# Shaping a minibinder against NusB

A methionine on one of the target's helices marks this binding site, with a phenylalanine and a histidine close by. The target is NusB, a transcription antitermination protein from Verrucomicrobiota.

Target sequence: MGKRREGREAAVQYLFSCDMHSEAQESQLETFWTLHTAKAGTRQYAETLIKGVLQHQTAIDEHIRGCLVNFSFERLSTVDRNVLRMAVHELLHCPEVPAPVVLNEAIEVAKALSAGESGSFVNGVLDRLAKKLRPNEPRHSRPAPAPNQDSEPGEAHQIQNRE

Starting minibinder, 87 residues: SLREEYERRVEEIIREETEGLEKSLEYVGDQYLEERREAREKGSKEAEKKAKRLFLTFRLEAVYHFIGSLLNRLENAYEDYRRKLAQ

Here is the predicted structure of the unmutated complex.
């Protein structure tokens, strides 16, 4: 797994703990890295994402709210919420990362950090976000949200749990 | 007095951080139990093992976040008190 995928996973793990503590703070980063052994490049990549999300969190959350259909922001699982925050930050502030890559990485991180099936719901919201935030970028196939599969999925359960 | 204000602030910080940790641990445990139930309903041993691994990871992260936040806030409270004493 490359430093960018690992960095994205670490970023969502950190944002998860901020969200659980009701504080959007960078002050716990050194403690986080004491727990998570990671190479310097992975840490740097993760911290860039973390800081960008935390700096712009209110605006990022408003973009997410605007792309939810018949589903409240407060009902998102903590993993899905923070995967979406990271993806919106990348769509808005990381133009060097193509939208299909942002979306694929977000789906894979959501699958990595959940034992359930979160990919299809997250994919739908991500697709709307990419259309809104990068309207002039062509979009090509992304992997269908395979439930992670643990294999033989109950996609409906996953969607409901994440909604 | 300034000392009494500082002591009350320390107690408040400890209470708030302890409550935050308790809520975090409850959420992480509830998430685990739900994911474990779903994995068992589907007969997926792989999903069940993953749910436990994620639970242990998120639980440890909640504790480390609590430690870092508590230490940072207690240091800030002490430095604020020292600054007021120097006035």
């Amino acid at each position: 797994m490359g430093k960018r995928r690992e960095g994205r996973e670490a970023a969502v793990q950190y944002l998860f703990s901020c969200d659980m503590h009701s504080e959007a703070q960078e002050s716990q980063l050194e403690t986080f890295w004491t727990l998570h052994t990671a190479k310097a490049g992975t840490r740097q990549y993760a911290e860039t994402l973390i800081k960008g999300v935390l700096q712009h969190q209110t605006a990022i959350d408003e973009h997410i709210r605007g792309c939810l259909v018949n589903f409240s922001f407060e009902r998102l699982s903590t993993v899905d919420r923070n995967v979406l925050r990271m993806a919106v930050h990348e769509l808005l502030h990381c133009p060097e990362v193509p939208a299909p890559v942002v979306l694929n990485e977000a789906i894979e991180v959501a699958k990595a950090l959940s034992a359930g099936e979160s990919g299809s719901f997250v994919n739908g919201v991500l697709d709307r976000l990419a259309k809104k935030l990068r309207p002039n970028e062509p979009r090509h196939s992304r992997p269908a949200p395979a439930p992670n599969q643990d294999s033989e999925p109950g996609e409906a359960h996953q969607i409901q749990n994440r909604e | 007095s300034l000392r009494e204000e500082y002591e009350r602030r320390v107690e408040e910080i400890i209470r708030e951080e302890t409550e935050g940790l308790e809520k975090s641990l409850e959420y992480v445990g509830d998430q685990y139990l739900e994911e474990r139930r779903e994995a068992r309903e589907k007969g997926s041993k792989e999903a069940e093992k993953k749910a436990k691994r994620l639970f242990l990871t998120f639980r440890l992260e909640a504790v480390y976040h609590f430690i870092g936040s508590l230490l940072n806030r207690l240091e800030n409270a002490y430095e604020d008190y020292r600054r007021k004493l120097a006035q």

The binder's first helix lies against that methionine, Met20, and reaches the target loop at Ser114 and Ala115. Its second helix covers target Phe16, His21 and Leu35. All structures and binding outcomes here are predicted, not measured. Each step makes one or two swaps in the reference, the best design so far.

## Step 1: K23R and E35I

Are K23R and E35I likely to make the binder stickier? No, it is predicted to be far less sticky.

In the reference, binder Glu35 hydrogen-bonds to target Ser114 and the backbone of Ala115, while binder Lys23 only grazes target Met20. The variant cannot be placed reliably on the target. Isoleucine's side chain forms no hydrogen bonds, making E35I the likelier cause, though neither swap is tested alone.

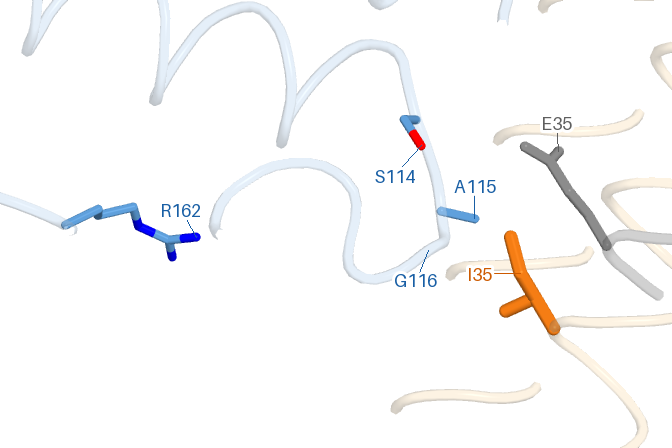
E35I beside target Ser114 and Ala115, with the old side chain gray, the new one orange and target residues blue. Only one of the repeated predictions is pictured each time, with dashes for its possible hydrogen bonds; the description keeps to bonds found in a majority of the models.

## Step 2: K42H and E61Y

Can we order K42H with E61Y without worrying about losing binding? No, predicted binding drops sharply.

Binder Glu61, on helix 2, hydrogen-bonds to target Gln13 and His36, and binder Lys42, on helix 1, brushes target Glu117. No dependable complex emerges after the swaps. Tyrosine may be too bulky at position 61, but that is an inference.

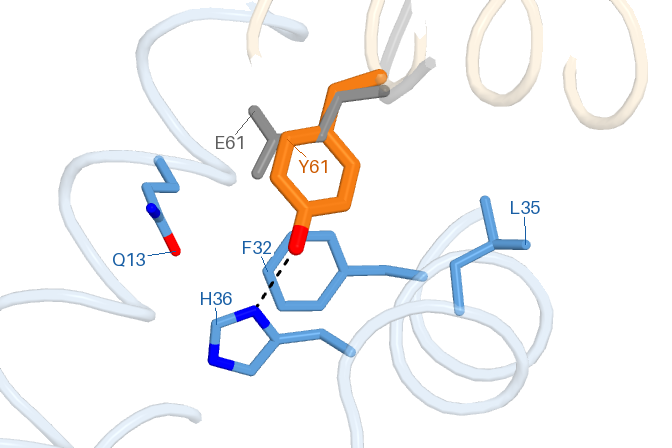
E61Y among target Gln13, Phe32, Leu35 and His36.

## Step 3: S24A and A47L

Is the binder worse than the reference after S24A and A47L? No, it is predicted to bind better, and it becomes the new reference.

On helix 1, Ala24 gives up serine's hydrogen bond to the backbone of target Met20 but still rests against that residue. Alanine favors helices and suits a greasy neighbor, which may help. Binder Leu47, like the alanine before it, hardly reaches target Ala115. A close approach of like charges, binder Glu17 and target Glu23, also disappears. Either swap could be responsible.

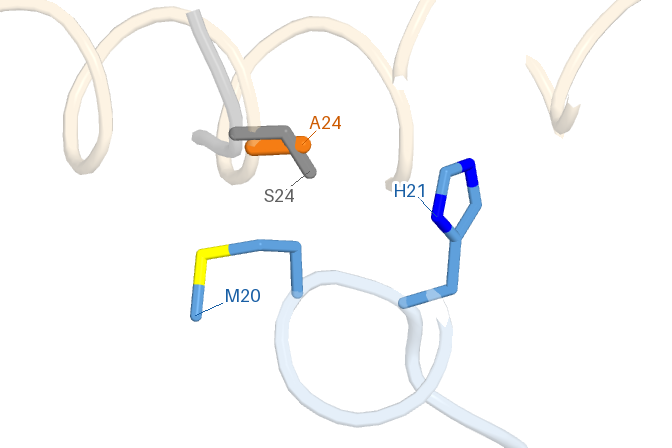
S24A next to target Met20 and His21.

## Step 4: Y64N and G68L

If we swap in Y64N and G68L, does the binder hold on any differently? Yes, its modelled hold is far weaker.

On helix 2, Tyr64 lies across target Thr31 and Leu35, whereas asparagine reaches only Leu35. Binder Leu68 adds contacts with target Thr31, Thr34 and Leu35, but binder Val28, Leu60 and Glu61 all lose interactions. Removing a ring and enlarging a glycine may shift how the helices sit.

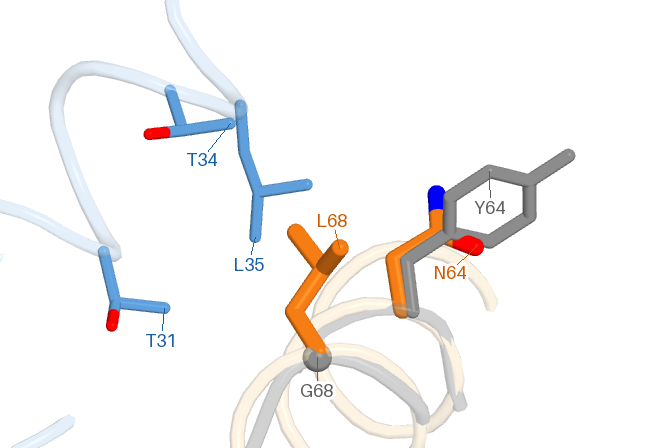
Y64N and G68L near target Thr31, Thr34 and Leu35, with the old binder laid onto the new pose.

## Step 5: A62T

Is A62T bad news for binding? No, the prediction is very good news, and this variant becomes the reference.

Binder Ala62 skims target His21, and threonine only lightly meets target Phe16, Ser17 and Met20. Its neighbors on helix 2 change more: Phe66 now settles on target Met20 and His21, and binder His65 reaches target Tyr14. The large gain may come from better seating of the helix, even though binder Glu61 leaves target His36 and binder Tyr27 leaves target Phe16.

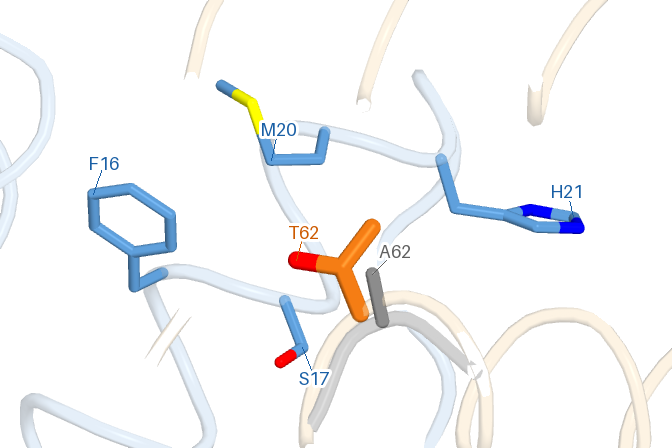
A62T facing target Phe16, Ser17, Met20 and His21.

## Step 6: E61L and Y64K

Is E61L with Y64K an upgrade? No, it is more of a predicted sidegrade, so the reference stays.

Binder Leu61 loses the hydrogen bond to target Gln13 but lies against Gln13, Phe32 and Leu35. Binder Lys64 keeps tyrosine's contacts with target Thr31 and Leu35 and hydrogen-bonds to Thr34. Lysine's long hydrocarbon stem may stand in for the ring in a way that asparagine cannot.

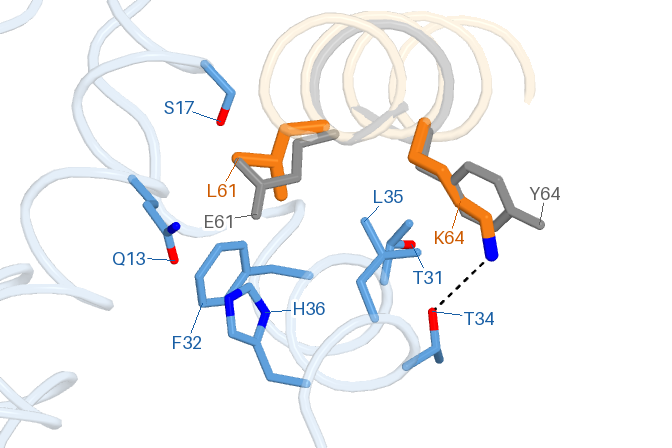
E61L and Y64K with target Gln13, Thr31, Phe32, Thr34 and Leu35.

## Step 7: H65W

Is H65W likely to make the binder stickier? No, expect it to be much less sticky.

Binder His65 nestles among target Tyr14, Ser17, Cys18, His21 and Gln28. Tryptophan keeps those contacts and adds a hydrogen bond to His21. However, binder Phe66 comes off target Met20 and His21, and binder Ser69 no longer leans on that histidine. The larger ring probably props its neighbors away.

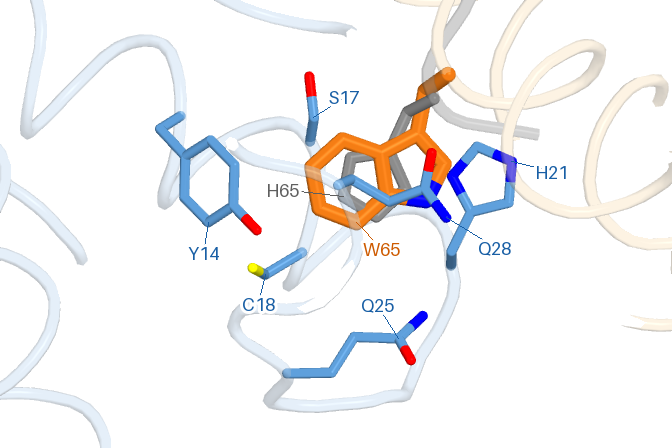
H65W surrounded by target Tyr14, Ser17, Cys18, His21 and Gln28.

## Step 8: T62Y and F66L

Can we order T62Y with F66L and count on keeping binding? No, binding is expected to fall steeply.

The prediction yields no trustworthy arrangement of the two proteins. Tyrosine may overfill the space at binder Thr62, while leucine removes the ring that binder Phe66 lays on target Met20 and His21. The two effects cannot be separated.

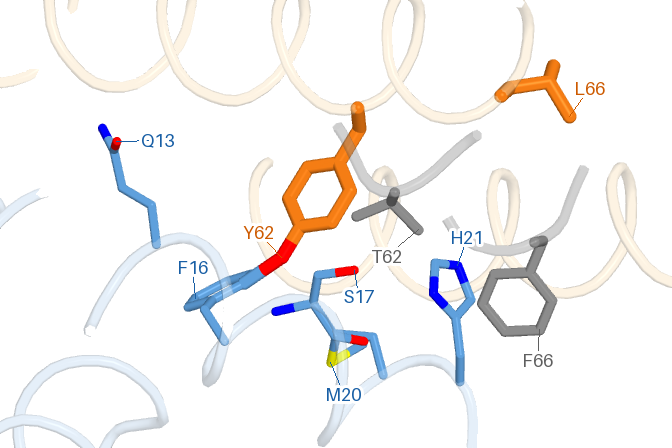
T62Y and F66L near target Phe16, Ser17, Met20 and His21.

## Step 9: H65E

Does H65E leave a worse binder than the reference? Yes, it is predicted to bind worse.

Binder Glu65 keeps target Ser17 and Gln28 but loses Tyr14, Cys18 and His21. A new contact between binder Thr62 and target Met20 does not make up the difference. Together with the tryptophan result, this suggests that a compact ring fits here.

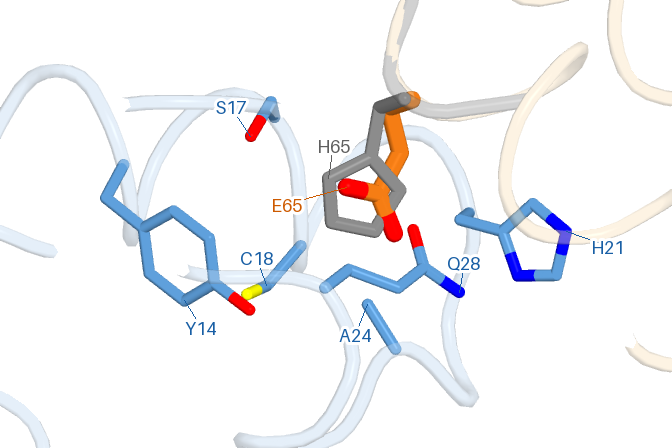
H65E among target Tyr14, Ser17, Cys18, His21 and Gln28.

## Step 10: E35K and S69L

With E35K and S69L swapped in, does the binder's hold change? Yes, the modelled hold weakens.

Binder Lys35 still touches target Ala115 but lacks glutamate's hydrogen bonds to that loop. On helix 2, Leu69 lies against target His21 and Gln28 but loses serine's hydrogen bond to His21, and binder His65 slips off that histidine. Either set of losses could explain the decline.

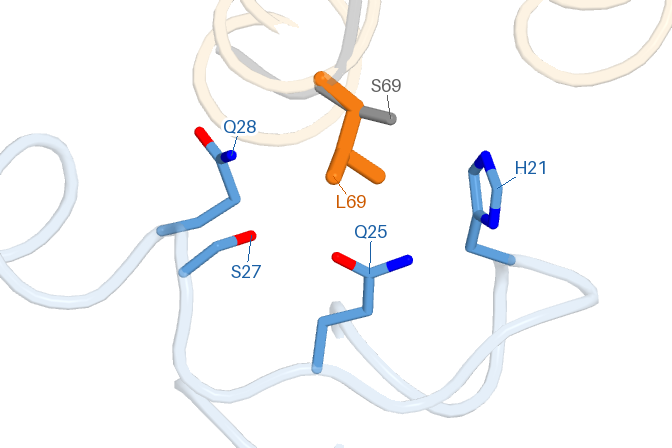
S69L beside target His21 and Gln28.

## Step 11: E35L and K50L

Are E35L and K50L bad news for binding? Yes, the predicted news is very bad.

In the reference, binder Lys50 hydrogen-bonds from helix 2 to the backbone of target Lys111 and Ser114, while binder Glu35 holds the same stretch from helix 1. Leucine side chains can replace none of these bonds, which may be why the variant finds no convincing position on the target.

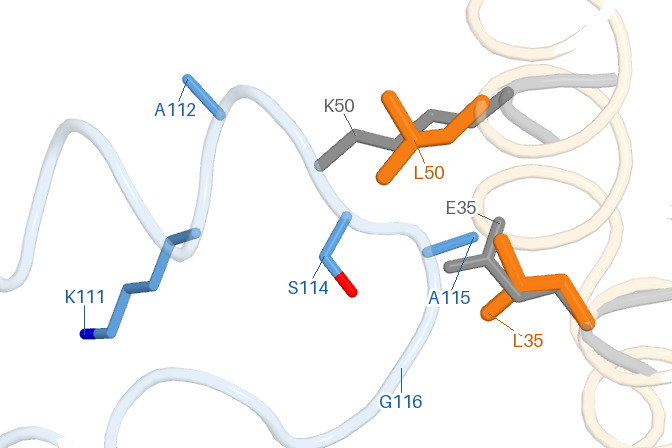
E35L and K50L near target Lys111, Ser114 and Ala115, with the variant laid onto the earlier design's pose.

## Step 12: V28I and S69M

Is V28I with S69M an upgrade? Yes, it is a predicted upgrade, and both swaps enter the reference.

On helix 1, Ile28 keeps valine's contact with target Phe16 and offers the ring slightly more hydrocarbon. Binder Met69 rests on target His21 and Gln28 without serine's hydrogen bonds, and binder Thr62 closes on target Met20. Snugger nonpolar packing plausibly explains the pair's gain.

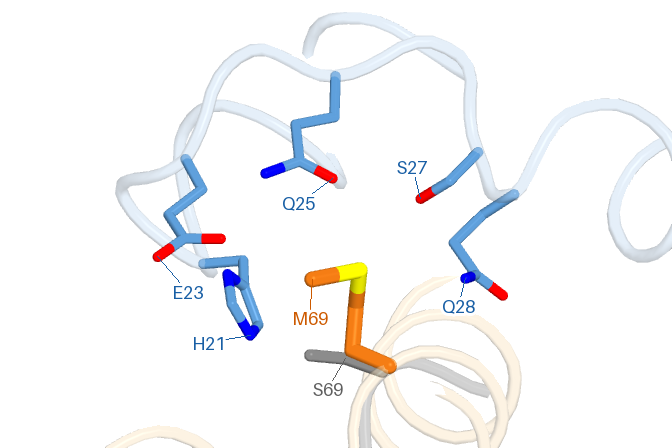
S69M near target His21 and Gln28, with the old binder laid onto the new pose.

## Step 13: K42A

Is K42A likely to make the binder stickier? No, predicted binding is about unchanged, and the reference keeps its lysine.

Binder Lys42 forms a salt bridge with target Glu117, whereas alanine makes no lasting contact. The bridge seems to contribute little, as is common for charge pairs exposed to water.

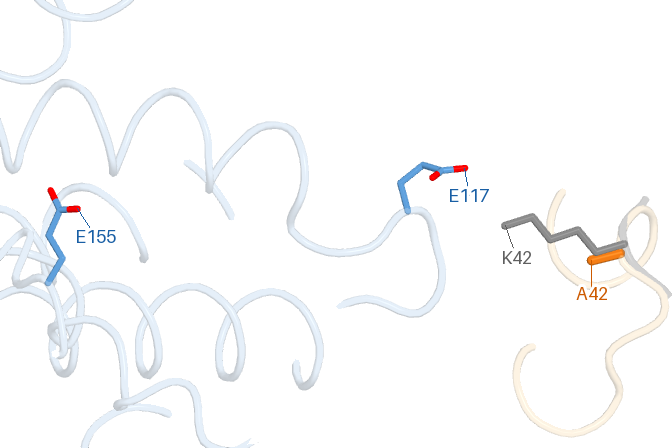
K42A with target Glu117 and Glu155.

## Step 14: E61W and M69Y

Can we order E61W with M69Y without risking binding? No, computed binding drops a long way.

Binder Trp61 contacts target Phe32, Leu35 and His36 but loses the hydrogen bond to Gln13. Binder Tyr69 keeps target His21 and trades Gln28 for Glu23. On helix 1, Tyr27 loses part of its grip on target Thr78, and binder Glu35 loses its bond to target Ser114. One or both large rings may tilt the whole binder.

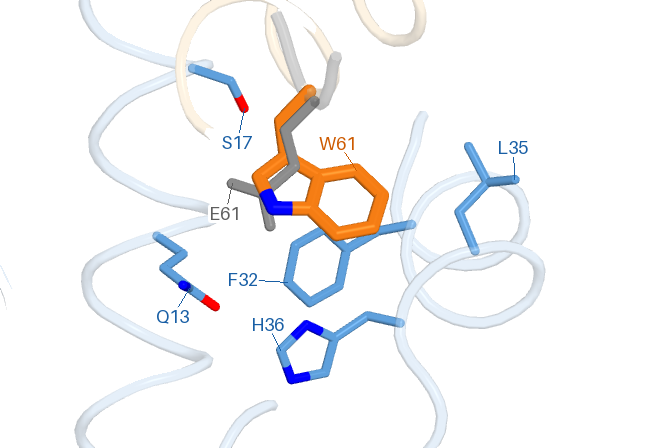
E61W among target Gln13, Phe32, Leu35 and His36.

## Step 15: E61K

Is the binder worse than the reference after E61K? No, it is predicted to bind about the same, and the swap is not kept.

Binder Lys61 hydrogen-bonds to target Gln13 and touches Phe32, as glutamate does, and adds a bond to His36. Binder Thr62 gains a bond to target Ser17, while binder His65 loses target His21. Since reversing the charge changes so little, shape probably matters more at position 61.

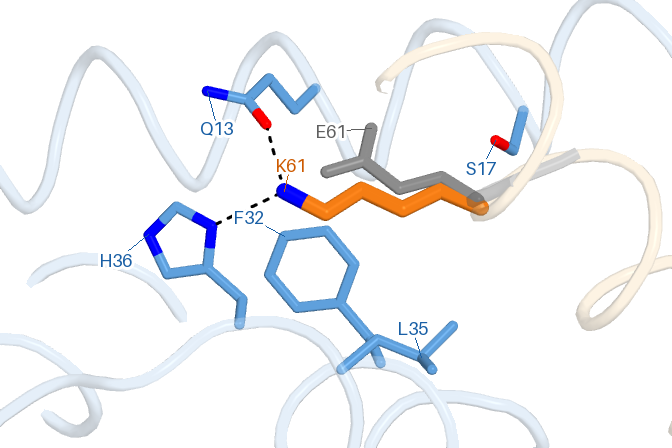
E61K beside target Gln13, Phe32 and His36.

## Step 16: M69S and L71E

If we swap in M69S and L71E, does the binder hold on any differently? Not really; the modelled hold is much as before, and the reference stands.

Binder Ser69 regains its hydrogen bond to target His21 but lacks methionine's contact with Gln28. Binder position 71 has no stable target contact as leucine or glutamate. This hints that V28I drives the gain in step 12, although L71E clouds the comparison.

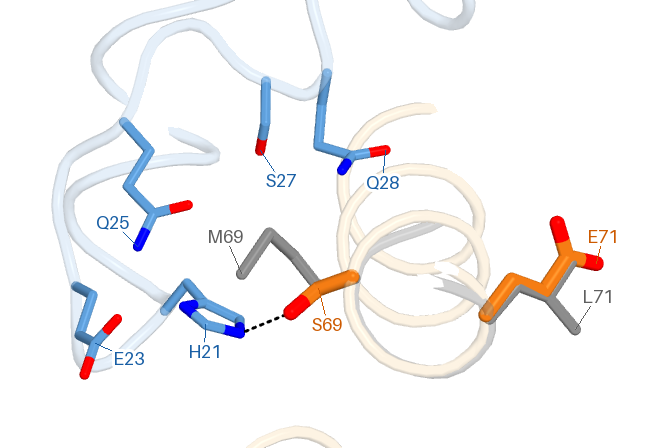
M69S and L71E, shown with target His21 and Gln28.

## Step 17: F66R

Is F66R bad news for binding? Yes, predicted binding is weaker.

Binder Arg66 stays against target His21 but replaces phenylalanine's packing on Met20 with a hydrogen bond to its backbone. Binder Gln31 gains bonds to target Thr78 as binder Tyr27 partly lets go of it. The new polar contacts apparently do not repay the loss of a ring against methionine.

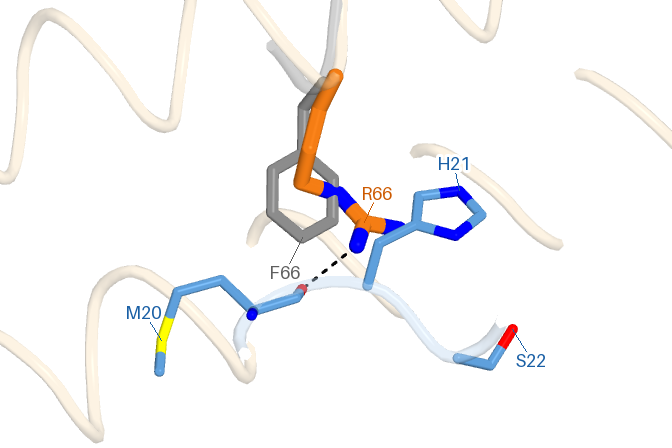
F66R next to target Met20, His21 and Ser22.

## What NusB wants from a binder

The best design overall comes from step 12 and carries S24A, V28I, A47L, A62T and S69M. It is predicted to bind far better than the start, with a confidently modelled interface.

Final sequence: SLREEYERRVEEIIREETEGLEKALEYIGDQYLEERREAREKGSKELEKKAKRLFLTFRLETVYHFIGMLLNRLENAYEDYRRKLAQ

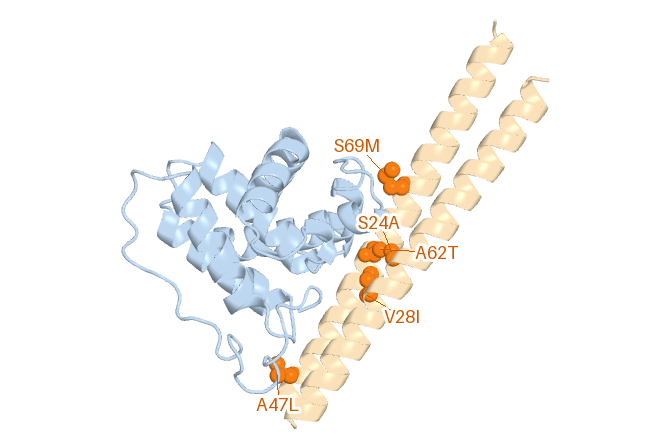
The final complex, with the target pale blue, the binder pale orange and side chains that differ from the start as orange spheres.

The predictions favor a largely nonpolar cover over target Met20 and Phe16. Binder Ala24, Tyr27, Thr62 and Phe66 surround the methionine, and binder Ile28 and Phe58 meet the phenylalanine. Single swaps give the clearest support to threonine at 62, histidine at 65 and phenylalanine at 66.

Toward the target's Ser114 loop, they favor keeping the hydrogen bonds of binder Glu35 and Lys50, though that evidence comes from paired swaps. Other binder positions look more forgiving: 42 can lose its charge, 61 accepts glutamate, lysine or leucine, 64 takes tyrosine or lysine, and 69 takes serine or methionine.

They disfavor tryptophan or glutamate at 65 and arginine at 66. Every variant that adds a large ring at 61, 62 or 69 also fares far worse, always alongside another swap. Across the series, the predictions reward side chains that fit without costing their neighbors a good seat on the target.